The target is the crossover junction endodeoxyribonuclease RusA from Idiomarina.

Target sequence: MITIELPFPPSTNTYYRNVRVGNRQMTKISQRGRKFRDECYWLLKQQRVCHKLSHSLRVTITLHPPTNQRRDLDNFNKALLDVMTHAGVYEDDSQIDHLTVIRSAVAKPGRVQVIIEPMGET

Starting minibinder sequence: SPFTIPLTEEDKAFIREGLPYARAALADPEYRAEARRVIRQGEEMLRTGRADIFELAKVQAFLAKMRNQ

Modelled complex:
């Protein structure tokens, strides 16, 4: 079982930006997204959780938003999963066979707790 | 703070080597405000040998960015 503390992420629409390259729409990480990803990289290394886990995973995300403003619960998953993949917590998001997302109490500053377990541990 | 840790010698060396790049960034209006904060925080971290992990990550990320410019 791995427990991870992260800053509250930007929403998916803030973490990524859509750009037009020729006739195609392409999704790229935004400047704000890169700032968040770089901070999470160092934070994940400091927490010593970058083990390139290769097995089927259960991931629990507990959101502690910075305010009581209502937010769609699933707006933050892509940023969080991308930063953990980028830092090498696990090899690929496709390893996640069970994802739970929980809205919890406000925290100032906003925080997220992530718990990662093998699918065989309940 | 439950997130305050002692710095390793590697952490201190990274900050020490990176601070000149933050000082150089004071000349750039885009980075000036962040550079001031990072210099203050980095110097405090070196003085005390301790840091909150979230603040340490912000300092490290900025210093790494400035070194790559």
């Amino acid at each position: 079982m791995i427990t991870i503390e992260l800053p509250f992420p930007p929403s998916t629409n803030t973490y990524y930006r859509n750009v037009r390259v020729g006739n195609r729409q392409m999704t790229k990480i935004s400047q704000r997204g890169r700032k968040f990803r770089d901070e999470c990289y160092w934070l994940l290394k400091q927490q010593r959780v970058c083990h390139k886990l290769s097995h089927s995973l259960r991931v629990t995300i507990t959101l502690h938003p910075p305010t009581n403003q209502r937010r769609d619960l699933d707006n933050f998953n892509k940023a969080l999963l991308d930063v953990m993949t980028h830092a090498g917590v696990y090899e690929d998001d496709s390893q996640i066979d069970h994802l739970t997302v929980i809205r919890s109490a406000v925290a100032k500053p906003g925080r997220v707790q992530v718990i990662i377990e093998p699918m065989g541990e309940t | 703070s439950p997130f305050t840790i002692p710095l390793t010698e590697e952490d201190k060396a990274f900050i020490r080597e990176g601070l000149p790049y933050a000082r150089a960034a004071l000349a750039d209006p885009e980075y000036r405000a962040e550079a001031r904060r990072v210099i203050r925080q980095g110097e405090e971290m070196l003085r005390t040998g301790r840091a909150d992990i979230f603040e340490l990550a912000k300092v490290q990320a900025f210093l790494a960015k400035m070194r790559n410019q």

Every structure and every verdict on binding here comes from prediction rather than experiment.

What does Phe3→Tyr, which adds a hydroxyl in a loop of the binder, do to the starting design?

Result: Predicted binding is weaker. Neither design is placed on the target with confidence, so contacts cannot explain the drop. The starting design remains the template, the best design so far, on which each edit is made.

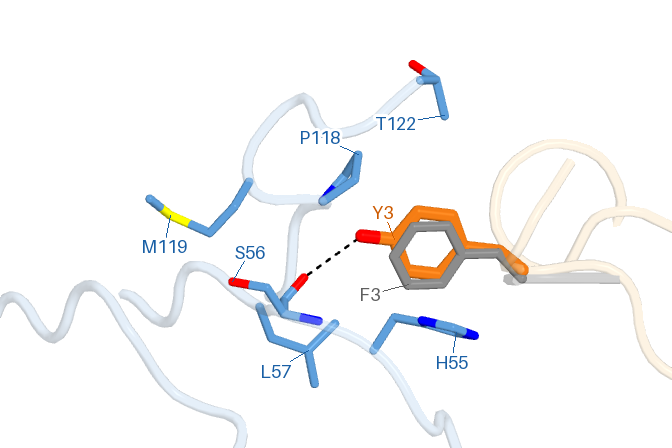
Phe3→Tyr, with the old binder laid onto the new pose: old side chain gray, new one orange, and target residues, including His55, Leu57 and Met119, blue. These views use one predicted model apiece and draw its polar contacts as dashes; the discussion ignores those that don't recur across predictions.

How does the binder respond to Ala64→Leu, a larger hydrophobic side chain in its third helix?

Result: The variant ranks worse and is set aside. There is no reliable pose before or after the edit.

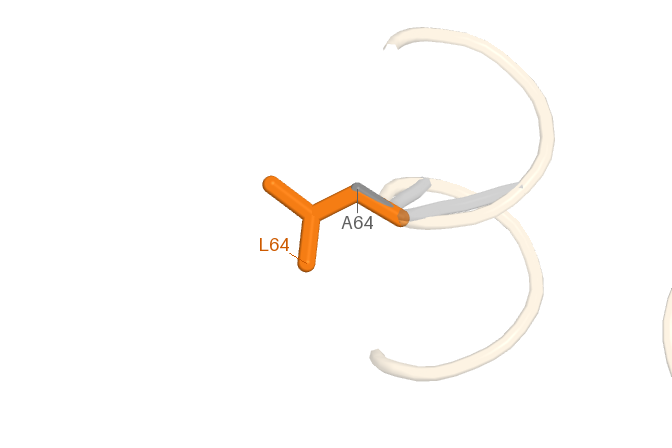
Ala64→Leu, with the old binder laid onto the new pose and no target residue near enough to draw.

What about enlarging an aromatic ring on the same helix, with Phe54→Trp?

Result: The modelled interaction gets weaker. The binder's placement stays uncertain, and so does the cause.

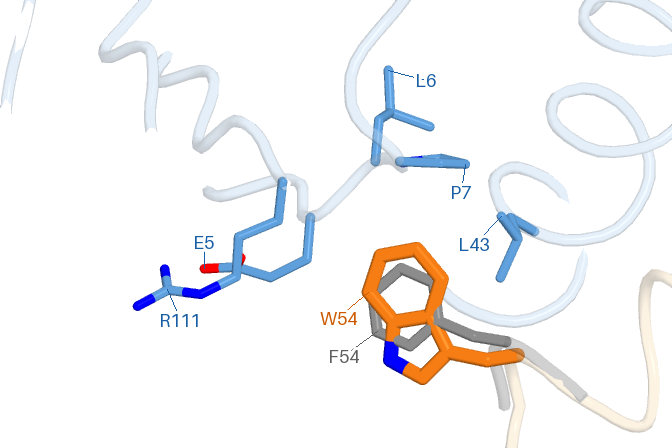
Phe54→Trp, with target residues Glu5, Leu6, Pro7, Leu43 and Arg111.

Does Leu56→Phe, trading an aliphatic side chain for an aromatic one in the third helix, make a difference?

Result: This variant is inferior by the score. Neither version offers contacts firm enough to interpret.

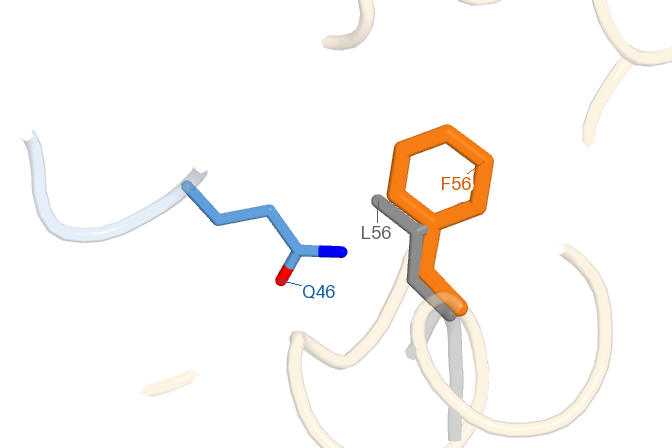
Leu56→Phe, with the target's Gln46.

What if Lys58→Arg keeps a positive charge on that helix but spreads it over a guanidinium group?

Result: The edit is expected to reduce affinity. Again, no dependable pose is available to show why.

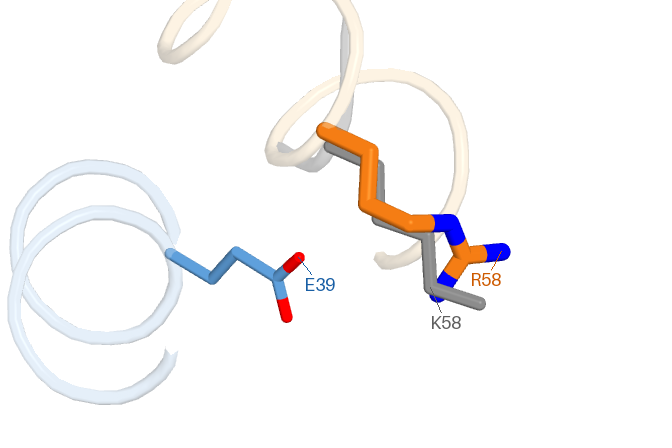
Lys58→Arg, with the target's Glu39.

And if Ala57→Lys puts a long, charged side chain at the neighbouring position?

Result: It ranks worse, and the binding mode is still unresolved. The template is still the starting design.

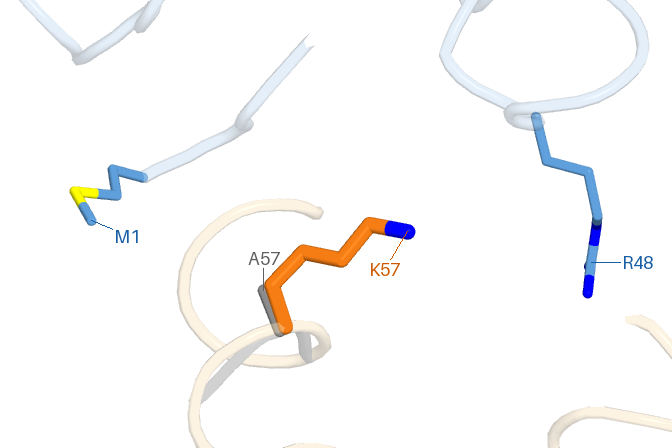
Ala57→Lys, with the old binder laid onto the new pose and the target's Met1 and Arg48 drawn.

What comes of Phe54→Tyr, which adds a hydroxyl to the ring in the third helix?

Result: Predicted binding is stronger, and this variant becomes the template. A confident pose now appears, with the binder's Tyr54 resting against the target's Leu6, Pro7 and Leu43. Phenylalanine and tryptophan could also cover such a nonpolar patch, so tyrosine's advantage may lie in pairing a single ring with a polar tip.

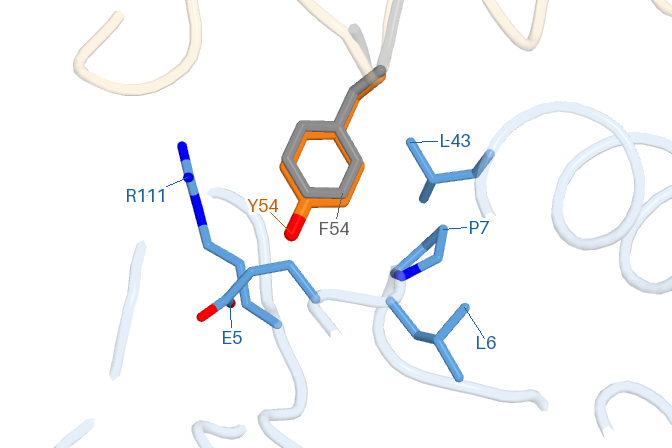
Phe54→Tyr, with target residues Glu5, Leu6, Pro7, Leu43 and Arg111.

In the binder's second helix, does it matter if Glu34→Asp shortens an acidic side chain?

Result: The ranking is about the same, and the template keeps Glu34. Both acids form a salt bridge with the target's Lys35, which suggests that this pairing tolerates a small change in reach.

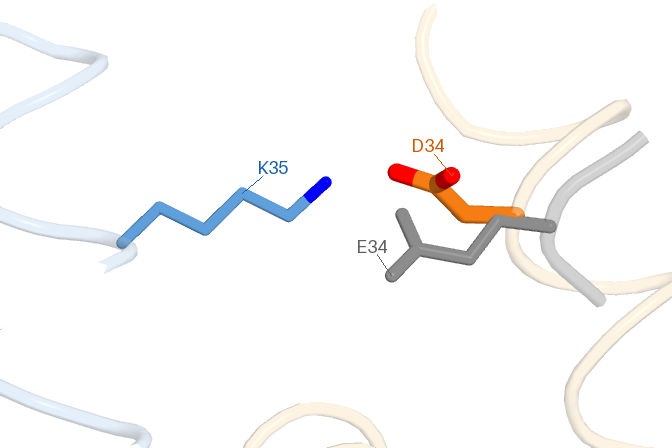
Glu34→Asp, with the target's Lys35.

How does Leu56→Phe fare now that the template carries Tyr54?

Result: The modelled interaction gets much weaker. The binder's Leu56 lies against the target's Gln46, whereas with phenylalanine the pose becomes uncertain. A rigid ring may fit this spot less well than leucine does.

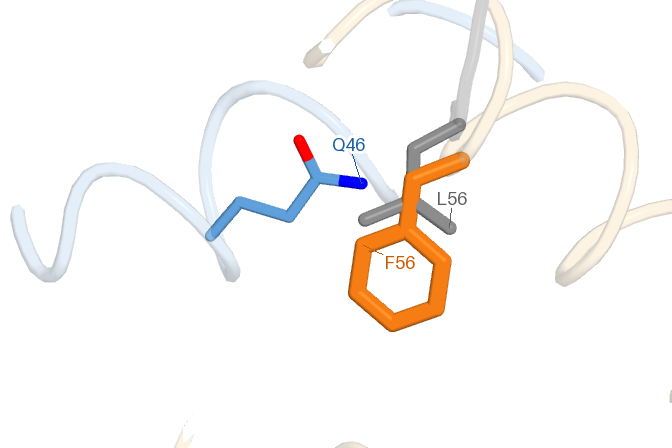
Leu56→Phe in the Tyr54 template, with the target's Gln46.

What happens when Ala57→Ile adds hydrophobic bulk to the third helix?

Result: The variant ranks far worse. The binder's Ala57 nestles against the target's Trp42 and Leu43, and isoleucine leaves no trustworthy pose. Since lysine also lost ground here, there is probably room for little more than a methyl group.

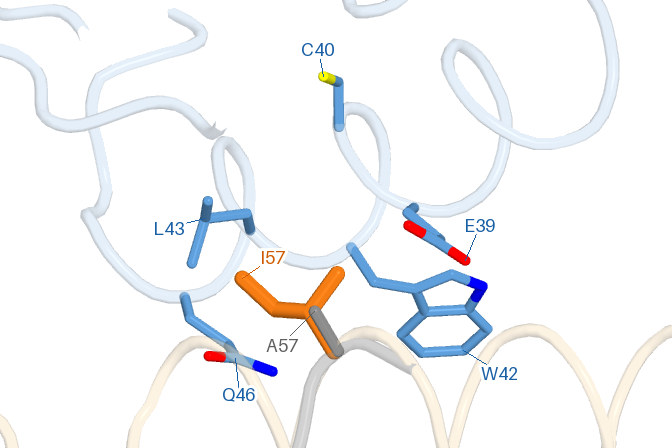
Ala57→Ile, with the variant laid onto the earlier pose and target residues including Glu39, Trp42 and Leu43.

Is the third helix sensitive to Ile53→Leu, which moves a branch without changing size?

Result: Predicted binding is weaker. The binder's Ile53 meets the target's Leu43, but the leucine variant cannot be placed reliably. This hydrophobic contact seems to depend on shape.

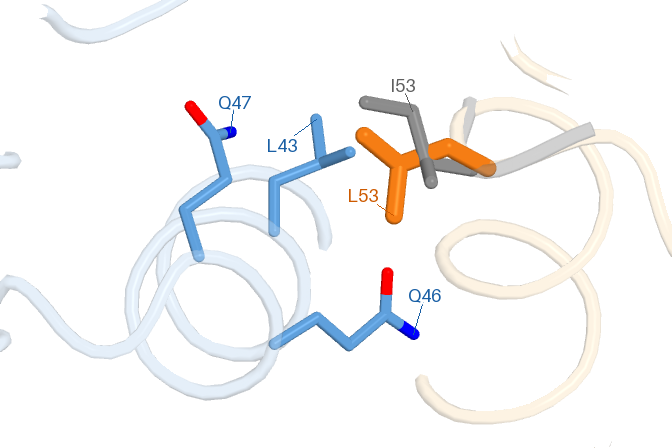
Ile53→Leu, with the target's Leu43, Gln46 and Gln47.

Near the end of that helix, what is the effect of Ala64→Val?

Result: The edit is expected to reduce affinity sharply. The binder's Ala64 only grazes the target's Trp42, and with valine the pose loses its certainty. Valine branches close to the backbone and suits helices poorly, which may contribute, though that would not explain the earlier loss with leucine.

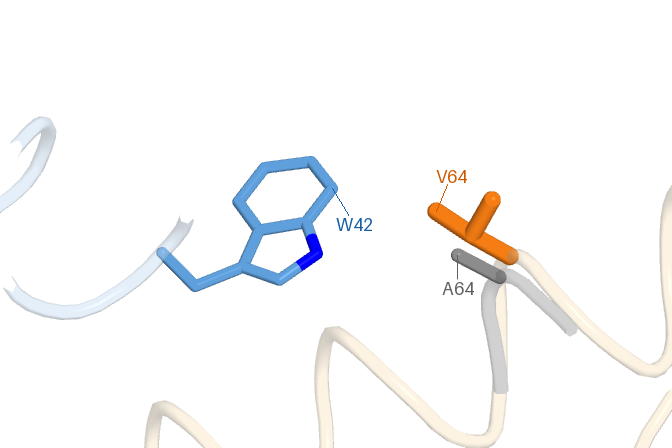
Ala64→Val, with the target's Trp42.

Back in the binder's loop, what follows when Phe3→Leu removes the ring?

Result: The variant is superior by the score and becomes the template. The binder's Phe3 leans on the target's Glu5, while leucine makes no consistent contact, so the contacts do not account for the gain.

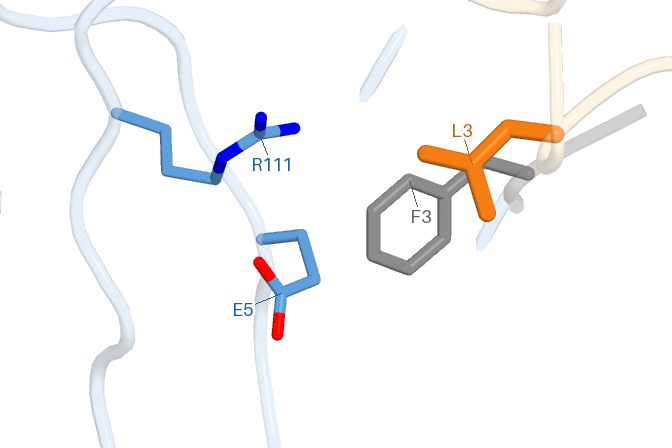
Phe3→Leu, with the target's Glu5 and Arg111.

What if Ala64→Asn places a small polar amide in the third helix?

Result: Predicted binding is much stronger, and the edit joins Leu3 and Tyr54 in the template. Where alanine just brushes the target's Trp42, asparagine settles against it. Its flat, polar amide may suit the indole ring better than the branched, nonpolar side chains of valine and leucine, although leucine was tried only in the starting design.

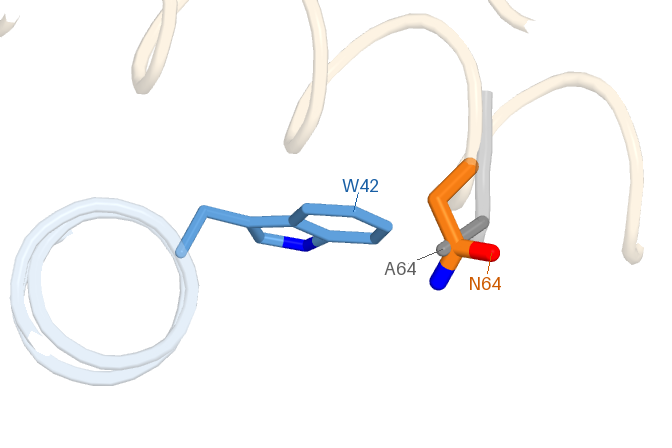
Ala64→Asn, with the target's Trp42.

How does this template take Leu3→Tyr, which returns a ring to the loop?

Result: It ranks better, and Tyr3 is carried forward. Leucine in this template hardly reaches the target's Glu5, while tyrosine lies against it, perhaps because a ring with a polar tip suits an acidic neighbour. Tyrosine here ranked worse in the starting design, so its value apparently depends on the rest of the binder.

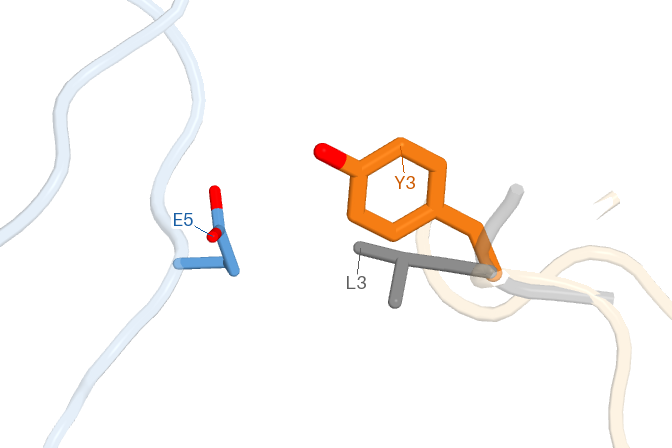
Leu3→Tyr, with the target's Glu5.

What does Gln60→Glu do, turning a neutral amide in the third helix into an acid?

Result: The modelled interaction gets far weaker. The binder's Gln60 sits against the target's Trp42 and hydrogen bonds to its Gln46. The variant adopts a different pose, in which Glu60 forms a salt bridge with the target's Arg48 and a hydrogen bond to its His51. A charged group that cannot donate a hydrogen bond may be unwelcome at the original site, and the new contacts evidently do not compensate.

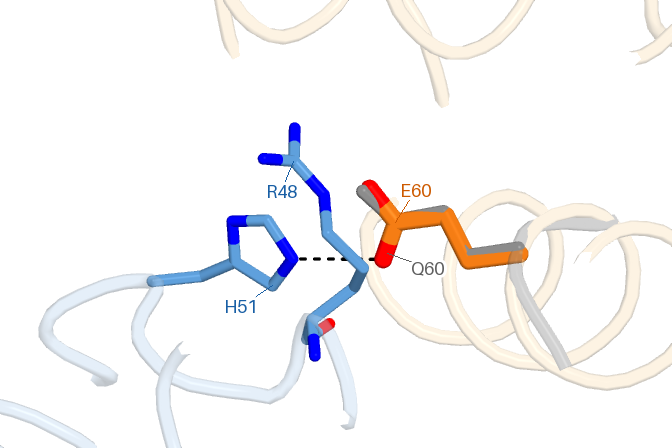
Gln60→Glu, with the old binder laid onto the new pose and the target's Arg48 and His51 drawn.

What is the effect of Tyr54→Gln, which keeps a polar end on this helix residue but drops the ring?

Result: The variant is far inferior by the score. In the template, Tyr54 hydrogen bonds to the target's Glu5 and presses against its Leu6, Pro7, Leu43 and Arg111. Glutamine yields no convincing pose, suggesting that polarity cannot replace the ring's broad packing surface.

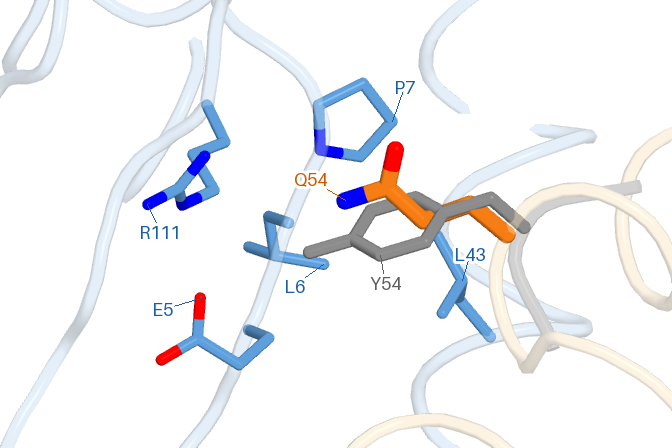
Tyr54→Gln, with target residues Glu5, Leu6, Pro7, Leu43 and Arg111.

Does a hydroxyl in the binder's first helix, from Phe14→Tyr, change anything?

Result: Predicted binding is essentially unchanged, so the template keeps Phe14. Either ring rests on the target's Trp42, and the hydroxyl appears to add little.

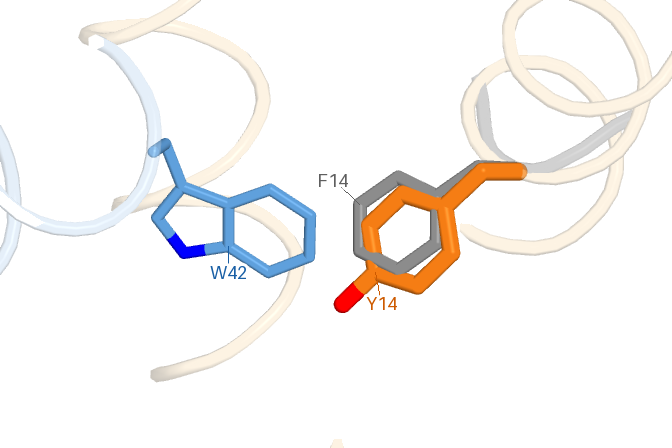
Phe14→Tyr, with the target's Trp42.

The best design overall carries Phe3→Tyr (by way of leucine), Phe54→Tyr and Ala64→Asn. It ranks far better than the start, and its interface is predicted with confidence.

Final sequence: SPYTIPLTEEDKAFIREGLPYARAALADPEYRAEARRVIRQGEEMLRTGRADIYELAKVQAFLNKMRNQ

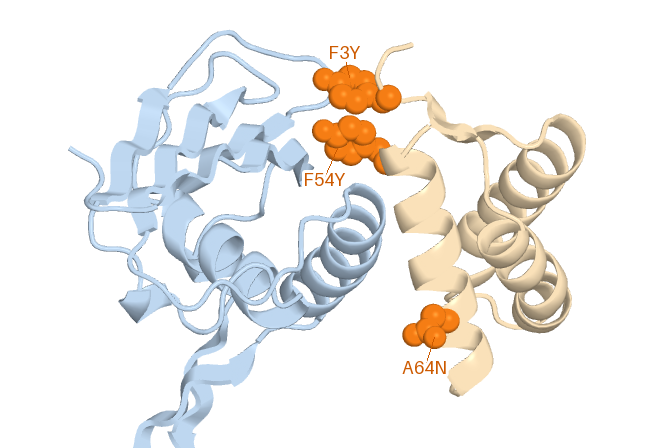
The whole final complex, with the target pale blue, the binder pale orange and the side chains that differ from the start as orange spheres.

So what does this target want from a binder? The predictions favor a helix laid along the target's Asp38, Glu39, Trp42, Leu43 and Gln46. At binder position 54 they favor tyrosine, whose ring covers the target's Leu6, Pro7 and Leu43 and which also hydrogen bonds to its Glu5. Around the target's Trp42, they favor the binder's small Ala57, the neutral amides Gln60 and Asn64, and either phenylalanine or tyrosine at position 14.

The binder's Ile53 and Leu56 supply aliphatic packing, either acid at position 34 pairs with the target's Lys35, and tyrosine is preferred in the binder's loop at position 3 once Tyr54 and Asn64 are present. The binder's Lys58 and Ala61 both touch the target's Glu39, though neither was varied in a confident pose.

The predictions disfavor bulk at binder position 57, phenylalanine at 56, leucine at 53, an acid at 60, valine or leucine at 64, and any of the tested alternatives to tyrosine at 54.